# Mutating a nanobody against PyrR

The target is PyrR, a bacterial protein that is both a regulator of the pyr operon and a uracil phosphoribosyltransferase.

Target sequence: MLVCSMANYLNHHLKTQNRDDVLMVGIQTGGVWVAERLHALLKLPKPLGQLNIAFYRDDFSRIGLHPHVKPSSLPLEVENHHIILVDDVLHTGRTVRAALNEIFDYGRPASVTLAVLIERNGRELPIQPNIIGCSLCVEPGKHIKLCGPESLSLEIRTLHE

Starting nanobody (VHH) sequence: EVQLVESGGGLVQPGGSLRLSCAASGFTVSSDDMSWVRQAPGKGLEWIGRIFKFGRIYYNPSLKSLVTISRDNSKNTLYLQMNSLRAEDTATYYCAKYTLEADETNILEPKIYWGQGTTVTVSS

Modelled complex:
Amino acid sequence: MLVCSMANYLNHHLKTQNRDDVLMVGIQTGGVWVAERLHALLKLPKPLGQLNIAFYRDDFSRIGLHPHVKPSSLPLEVENHHIILVDDVLHTGRTVRAALNEIFDYGRPASVTLAVLIERNGRELPIQPNIIGCSLCVEPGKHIKLCGPESLSLEIRTLHE
Amino acid sequence: EVQLVESGGGLVQPGGSLRLSCAASGFTVSSDDMSWVRQAPGKGLEWIGRIFKFGRIYYNPSLKSLVTISRDNSKNTLYLQMNSLRAEDTATYYCAKYTLEADETNILEPKIYWGQGTTVTVSS
Repeated sequence: MLVCSMANYLNHHLKTQNRDDVLMVGIQTGGVWVAERLHALLKLPKPLGQLNIAFYRDDFSRIGLHPHVKPSSLPLEVENHHIILVDDVLHTGRTVRAALNEIFDYGRPASVTLAVLIERNGRELPIQPNIIGCSLCVEPGKHIKLCGPESLSLEIRTLHE
Repeated sequence: EVQLVESGGGLVQPGGSLRLSCAASGFTVSSDDMSWVRQAPGKGLEWIGRIFKFGRIYYNPSLKSLVTISRDNSKNTLYLQMNSLRAEDTATYYCAKYTLEADETNILEPKIYWGQGTTVTVSS
């Protein structure tokens, strides 16, 4: 439902562009799940790119790098492409800022459009999405989690997990 | 209890303008995403536009030259301004509130609250 509405907004946004020049990039992990669905709905010719912005923390795994942490994977054609950057939840903007830094390490895109499934309260940076699935205010002490990958659902969870 | 009451419909001549109102109760119009939708006689629902909680507005591209969505928080009311109306704009117009609500398992489910609609007839 939300993903279909985002695809409709993106189709309008992309009307003036050659889709061969569009590269969709998902932020791991929930952003990639959303991006996969948008990519299919929009029938984009370029393969989906992926970014891993999560910092590895020592308390996360004492046996080394966690096996499910996936590296960033961008097609080599960032230069002069129109990037659609996709995330699941836009909260503080810090993850998006990190993703922009990594994209620009690959080249200079012609543009970057930010699409998020959920825009929530709590922004700490001057970062605003272009395409939004839904807006939500989240109570103090709680956060939104996108669960998947086969069937997507959104959960409210207590913060400090 | 959430209630939405549309008003301002009626008969208008082609080329005319009309402003529809959606009076909200049980919530604040700025606290949720809200939409305008219409249904012409014998047709399916057609989305007009959506105003998001944080202020962004999306319009159906085929209608955006016709319509403007706004809200007045002091009156807790959502508005649809329509200009240069044509016979094909004859429809029942609905406002809707879209929200994600947690169920007993903390899973967010979409819920849509509909008004009863107000009818606009464009005829000479």

The site on PyrR takes in helix residues L2, Y9 and H12, the strand and loop stretches I118 to N121 and Q128 to C137, and strand residues I144 and L154 to I156. Numbering is sequential along each chain and follows no antibody scheme. All structures and binding outcomes here are predictions, with no affinity measurements behind them. Each step mutates the best design so far, called the incumbent, and is compared with it.

## Step 1: D33T+R56T+L108I

In the binder, D33 (CDR1) hydrogen-bonds to target S135, R56 (CDR2) contacts target P129 and I132, and L108 (CDR3) rests on target L154 and I156. Does D33T+R56T+L108I bring about stronger binding than the starting design has?

No, predicted binding weakens greatly. The variant has no reliable placement on PyrR, and the three mutations cannot be judged separately.

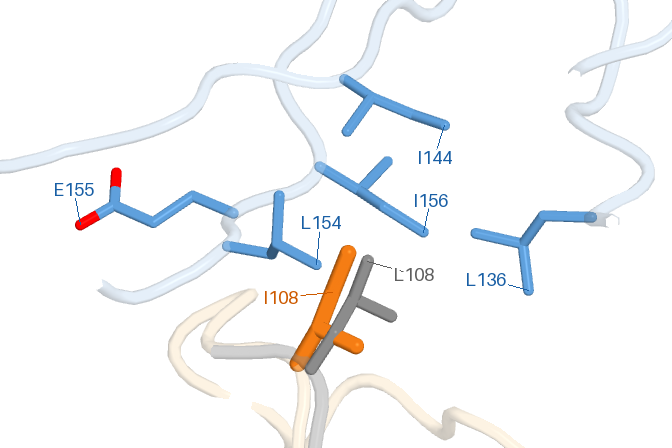
L108I beside target L136, I144 and L154 to I156, with the old side chain gray, the new one orange and target residues blue. In every panel, a dashed line is a polar contact in that particular model; the description keeps to bonds found in a majority of the models.

## Step 2: D32Y

Binder D32, in CDR1, makes no lasting contact with PyrR. Would you expect D32Y to destabilise the complex?

No, the complex is predicted to be stabilised, and this variant becomes the incumbent. The tyrosine makes no lasting contact either, while binder K53 leaves target S135 and binder F54 leaves target C137. The contacts do not explain the gain.

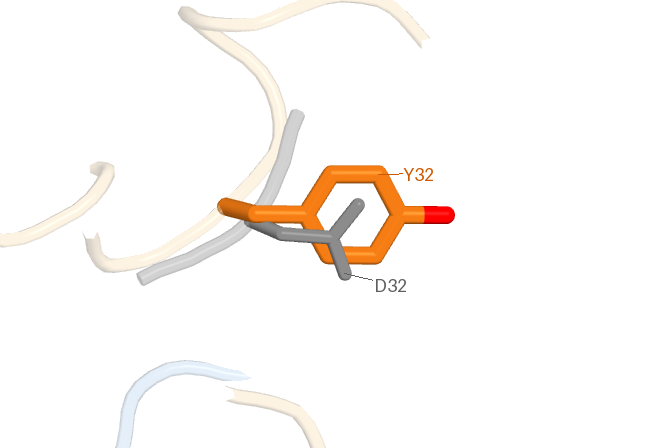
D32Y, with no target residue near enough to draw.

## Step 3: R56T+N106G

Binder R56 hydrogen-bonds to the backbone of target P129 and lies against target I132. N106, in CDR3, touches target I156 and pairs with it backbone to backbone. Is R56T+N106G a gain, a loss or neutral for binding?

About neutral, as modelled, so the incumbent stays. Threonine keeps the I132 contact and hydrogen-bonds to target Q128, while glycine keeps the backbone bond, which needs no side chain. These may be enough to hold binding level, although binder P110 loses target M1.

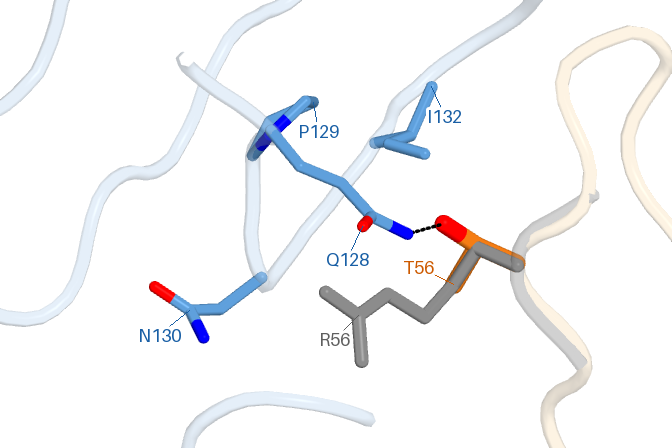
R56T beside target Q128, P129, N130 and I132.

## Step 4: F52H

Binder F52, in CDR2, sets its ring against target I132. Is binding impaired by F52H?

Yes, predicted binding is severely impaired, and no dependable complex emerges. Histidine is smaller and more polar than phenylalanine, so it is probably a poor partner for the nonpolar isoleucine.

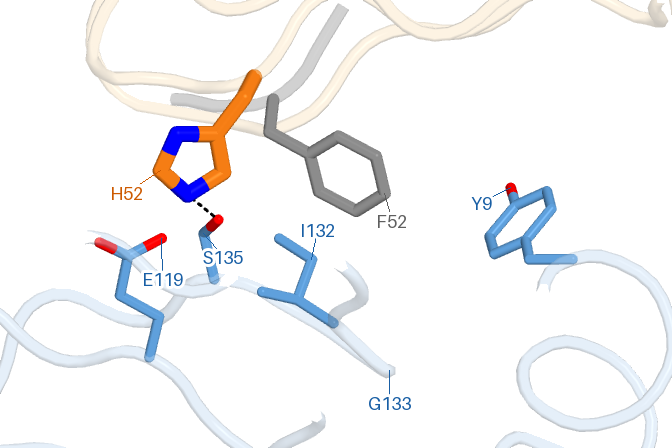
F52H near target Y9, E119, I132, G133 and S135.

## Step 5: S31N+K53T

Binder S31, in CDR1, has no stable partner, and K53, in CDR2, leans on target C137. Would S31N+K53T make this binder worse or better?

Better, by prediction, and both mutations are carried forward. Asparagine only grazes target C137, threonine brushes target S135 and C137, and binder R56 gains contact with target Q128. Such light contacts explain little, and neither mutation can take the credit alone.

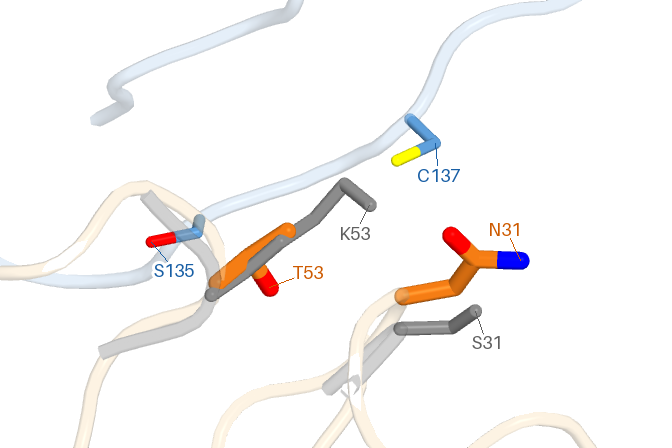
S31N and K53T beside target S135 and C137.

## Step 6: R56T+N106G

Binder R56 now touches target Q128 as well as P129 and I132, and binder N106 still pairs with target I156. On this incumbent, is R56T+N106G affinity-enhancing, affinity-reducing or affinity-neutral?

It is computed to be roughly affinity-neutral and is not kept. Threonine again bonds to target Q128 and touches I132, and glycine retains the backbone pairing. One hydrogen bond at position 56 seems able to stand in for another.

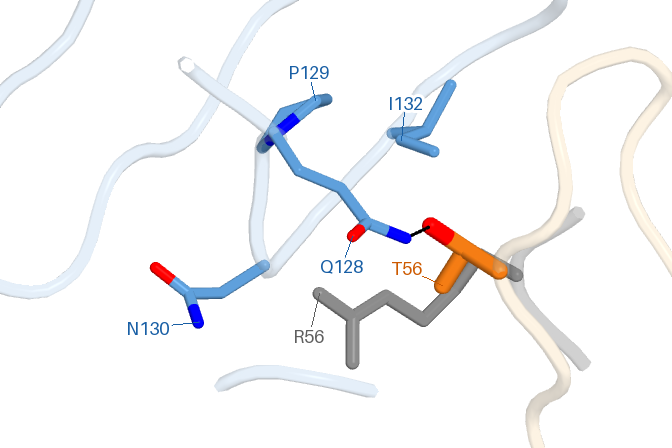
R56T with target Q128 to N130 and I132.

## Step 7: D33T+F52Y+F54H

Binder D33 bonds to target S135, F52 covers target I132, and F54, in CDR2, lies across target E119, R120, N121, S135 and C137. Does D33T+F52Y+F54H bring about stronger binding than the incumbent has?

No, modelled binding weakens sharply, leaving no trustworthy arrangement to inspect. Disturbed hydrogen bonds or the more polar rings could each contribute.

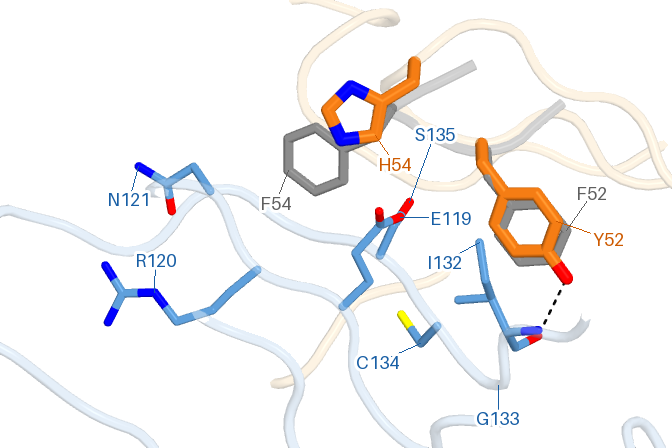
F52Y and F54H among target E119 to N121 and I132 to S135.

## Step 8: R50F+F54Y

Binder R50, in CDR2, hydrogen-bonds to the backbone of target G133, while F54 covers the patch around target R120. Would you expect R50F+F54Y to destabilise the complex?

Yes, it is predicted to be strongly destabilised, and the binder's position becomes uncertain. Phenylalanine cannot supply arginine's hydrogen bond, and the tyrosine hydroxyl may fit poorly. Either could be responsible.

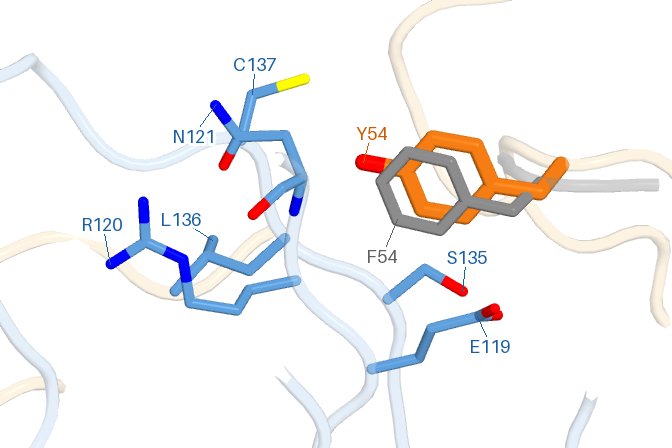
F54Y between target E119 to N121 and S135 to C137.

## Step 9: L100Y

Binder L100, in CDR3, sits against target C134. Is L100Y a gain, a loss or neutral?

A large predicted loss. Tyrosine reaches target L2, C134, L136 and L154, and binder F52 gains target C134. However, binder R56, Y58 and Y98 lose target Q128, I131 and L2, respectively. The bulkier ring probably makes its contacts by displacing other parts of the interface.

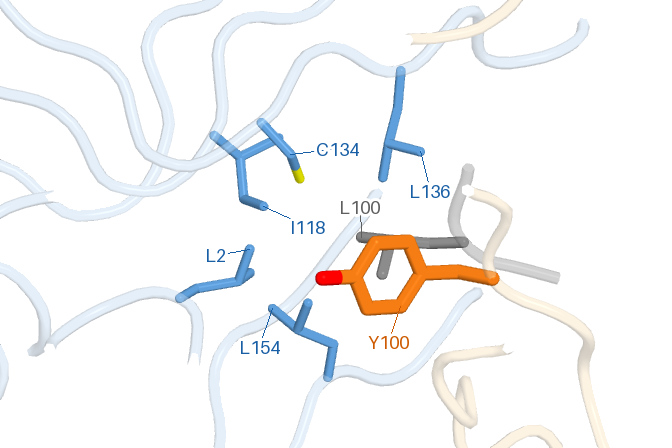
L100Y among target L2, I118, C134, L136 and L154.

## Step 10: R56T+E104S

Binder R56 contacts target Q128, P129 and I132, whereas E104, in CDR3, has no consistent partner. Is binding impaired by R56T+E104S?

No, predicted binding is about preserved, and the incumbent stands. Threonine bonds to target Q128 and stays on I132, and serine remains unengaged. The two charges can apparently be removed together at little cost.

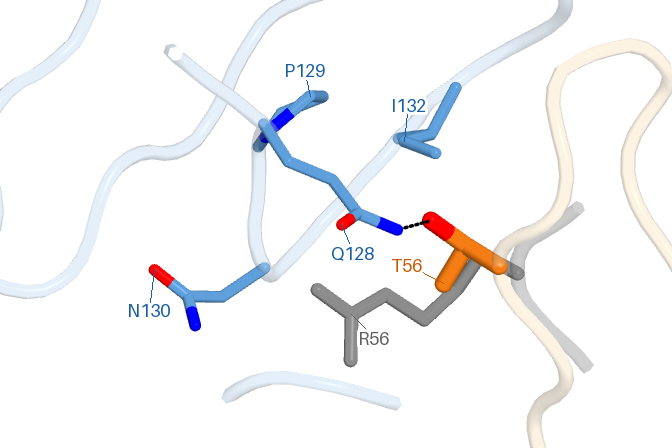
R56T near target Q128, P129, N130 and I132.

## Step 11: Y98M+N106W

In the binder's CDR3, Y98 touches target L2 and C134, and N106 pairs with target I156. Would Y98M+N106W make the binder worse or better?

Neither, according to the prediction, so it is not adopted. Methionine holds no steady contact, but tryptophan keeps the backbone pairing and both lies against and hydrogen-bonds to target E155. Binder F52 and L100 also gain target Y9 and L136, respectively. Gains and losses may cancel.

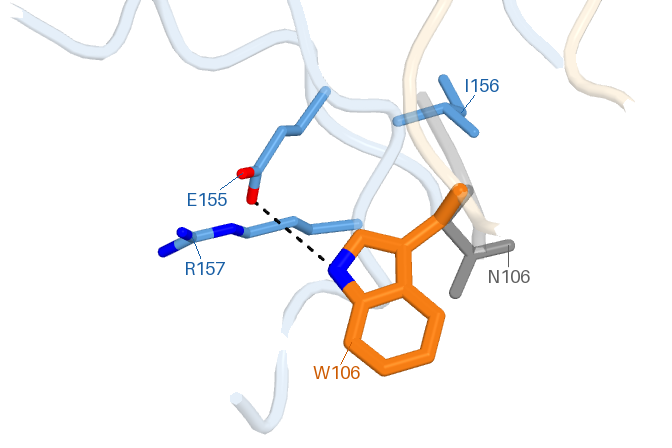
N106W beside target E155, I156 and R157.

## Step 12: R50F+I107T

Binder R50 bonds to the backbone of target G133, and I107, in CDR3, skims target L154 and E155. Is R50F+I107T affinity-enhancing, affinity-reducing or affinity-neutral?

Strongly affinity-reducing, as computed. Threonine skims the same residues, but phenylalanine loses the hydrogen bond and only grazes target Y9. Binder Y98 also comes off target L2 and C134. With step 8, this casts suspicion on R50F, though neither step tests it alone.

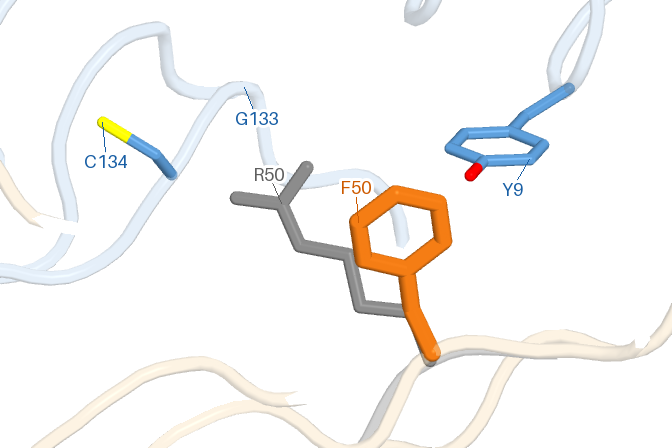
R50F near target Y9, G133 and C134.

## Step 13: L100I

Binder L100 rests on target C134. Does L100I bring about stronger binding than the incumbent has?

No, predicted binding weakens. Isoleucine still touches target C134, but binder Y98 loses target L2 and C134. Branching nearer the backbone may disturb the local fit. Since tyrosine here also unsettles Y98, shape seems to matter beyond being hydrophobic.

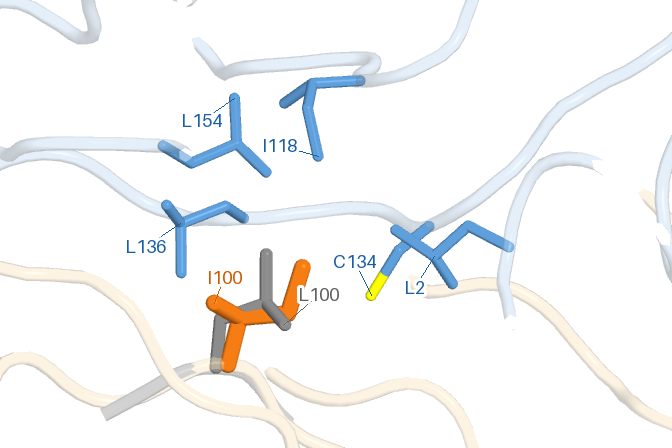
L100I among target L2, I118, C134, L136 and L154.

## Step 14: T53I+R56T+N106G

Binder T53 only brushes target S135 and C137, R56 contacts target Q128, P129 and I132, and N106 pairs with target I156. Would you expect T53I+R56T+N106G to destabilise the complex?

No, it is predicted to be stabilised, and all three mutations enter the incumbent. Isoleucine settles against target S135, L136 and C137, while binder F52 gains target S135 and L100 gains target L136. The other two mutations make the same contacts as in step 6, where they are neutral on the same incumbent. That points to T53I, whose larger nonpolar side chain probably fills space that threonine leaves open.

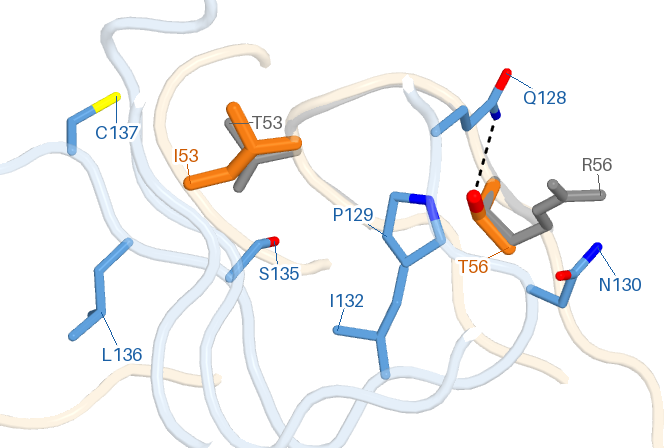
T53I and R56T with target Q128 to N130, I132 and S135 to C137.

## Step 15: F52K+F54Y

Binder F52 touches target I132 and S135, and F54 covers target E119 to N121 and S135. Is F52K+F54Y a gain, a loss or neutral?

A large computed loss, with no credible bound structure. Putting a charge against target I132 is probably costly, in keeping with step 4, but F54Y may share the blame.

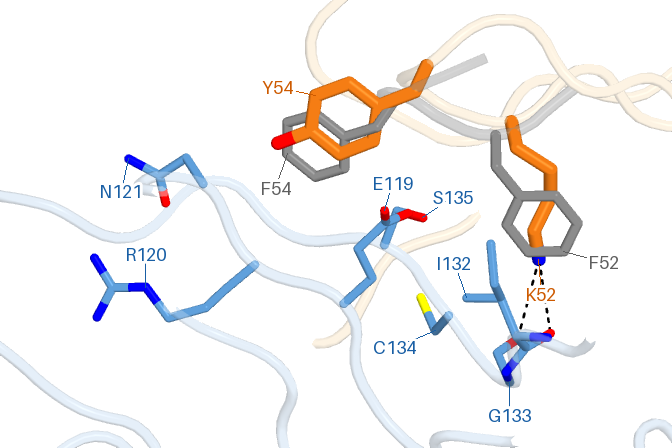
F52K and F54Y among target E119 to N121 and I132 to S135.

## Step 16: T56K

Binder T56 hydrogen-bonds to target Q128 and touches target I132. Is binding impaired by T56K?

No, modelled binding is roughly preserved, and the incumbent keeps threonine. Lysine gives up the hydrogen bond and lies along target N130 and I132. Arginine, threonine and lysine all reach I132, which may explain this position's tolerance.

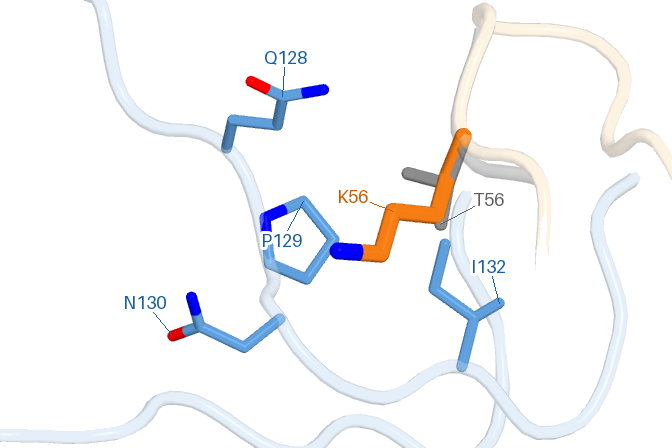
T56K beside target Q128, P129, N130 and I132.

## Step 17: F54V+L108G

Binder F54 spans target E119 to N121 and S135. Binder L108 lies along target L154 to I156 and shares a backbone hydrogen bond with L154. Would F54V+L108G make the binder worse or better?

Far worse, by prediction. Valine reaches only target E119, glycine keeps only the backbone bond, and binder Y98 loses target L2 and C134. Shrinking both side chains likely removes too much packing, though their shares are unknown.

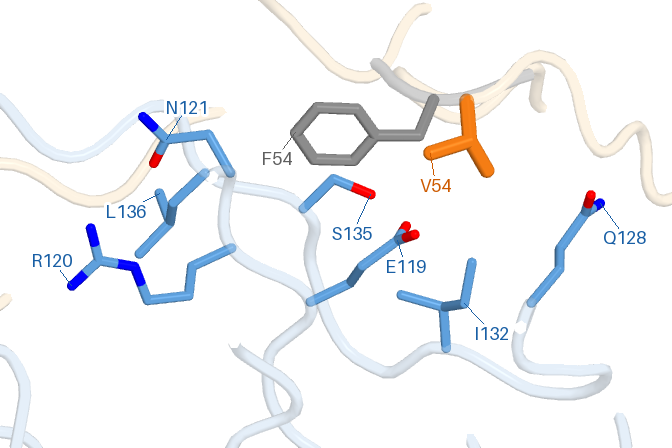
F54V near target E119 to N121, I132 and S135.

## Step 18: D33F+Y58L+Y98F

Binder D33 bonds to target S135, and Y98 touches target L2 and C134. Y58, in CDR2, rests on target Y9 and I131 and hydrogen-bonds to the backbone of target N130 and I132. Is D33F+Y58L+Y98F affinity-enhancing, affinity-reducing or affinity-neutral?

It is predicted to be strongly affinity-reducing. Binder F33 touches only target C134, L58 only target Y9, and F98 target M1, L2 and C134. The hydrogen bonds lost at positions 33 and 58 are a plausible cause, despite a new one from binder R50 to target S5.

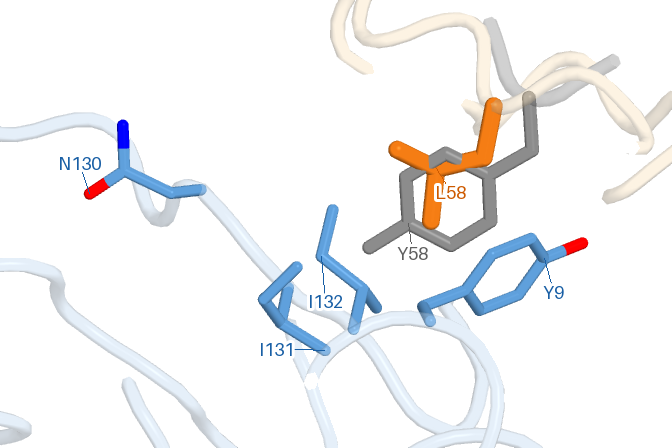
Y58L beside target Y9 and N130 to I132.

## The resulting design

The best design comes from step 14 and carries S31N+D32Y+K53I+R56T+N106G relative to the start. It is predicted to bind far better than the starting nanobody, and its interface is modelled with confidence.

Final sequence: EVQLVESGGGLVQPGGSLRLSCAASGFTVSNYDMSWVRQAPGKGLEWIGRIFIFGTIYYNPSLKSLVTISRDNSKNTLYLQMNSLRAEDTATYYCAKYTLEADETGILEPKIYWGQGTTVTVSS

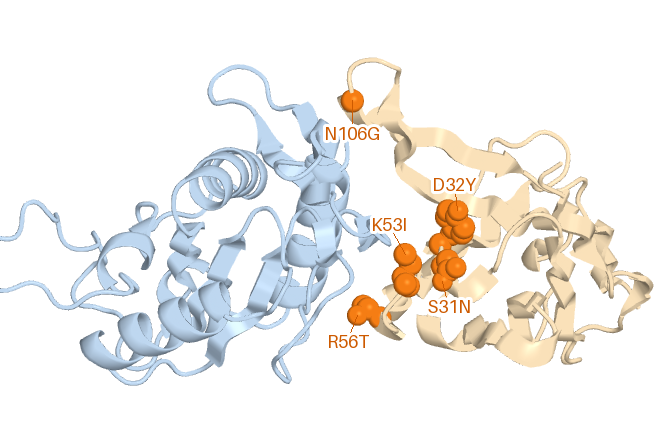
The whole final complex, with the target pale blue, the binder pale orange and side chains that differ from the start as orange spheres.

## What does PyrR want from a binder?

The predictions favor nonpolar side chains in CDR2: phenylalanine at 52 against target I132, isoleucine at 53 along target S135 to C137, and phenylalanine at 54 over target E119 to N121. In CDR3 they favor leucine at 100, which shares target L2 and C134 with binder Y98, and leucine at 108 along target L154 to I156. Framework W47 and P61 meet target Y9 and H12 but are untested.

They also favor keeping the side chains that hydrogen-bond to the target's backbone, binder D33 and Y58, and probably R50, although its bond is not seen in the final interface. Evidence for these three, and for F54 and L108, comes only from combined mutations. Tyrosine at 32 helps for no evident reason, while positions 56 and 106 accept varied side chains, with 106 holding on through its backbone.

The changes to avoid are a polar or charged residue at 52, extra bulk or early branching at 100, shrinking 54 and 108 together, and swapping the hydrogen-bonding side chains at 33, 50 and 58 for nonpolar ones.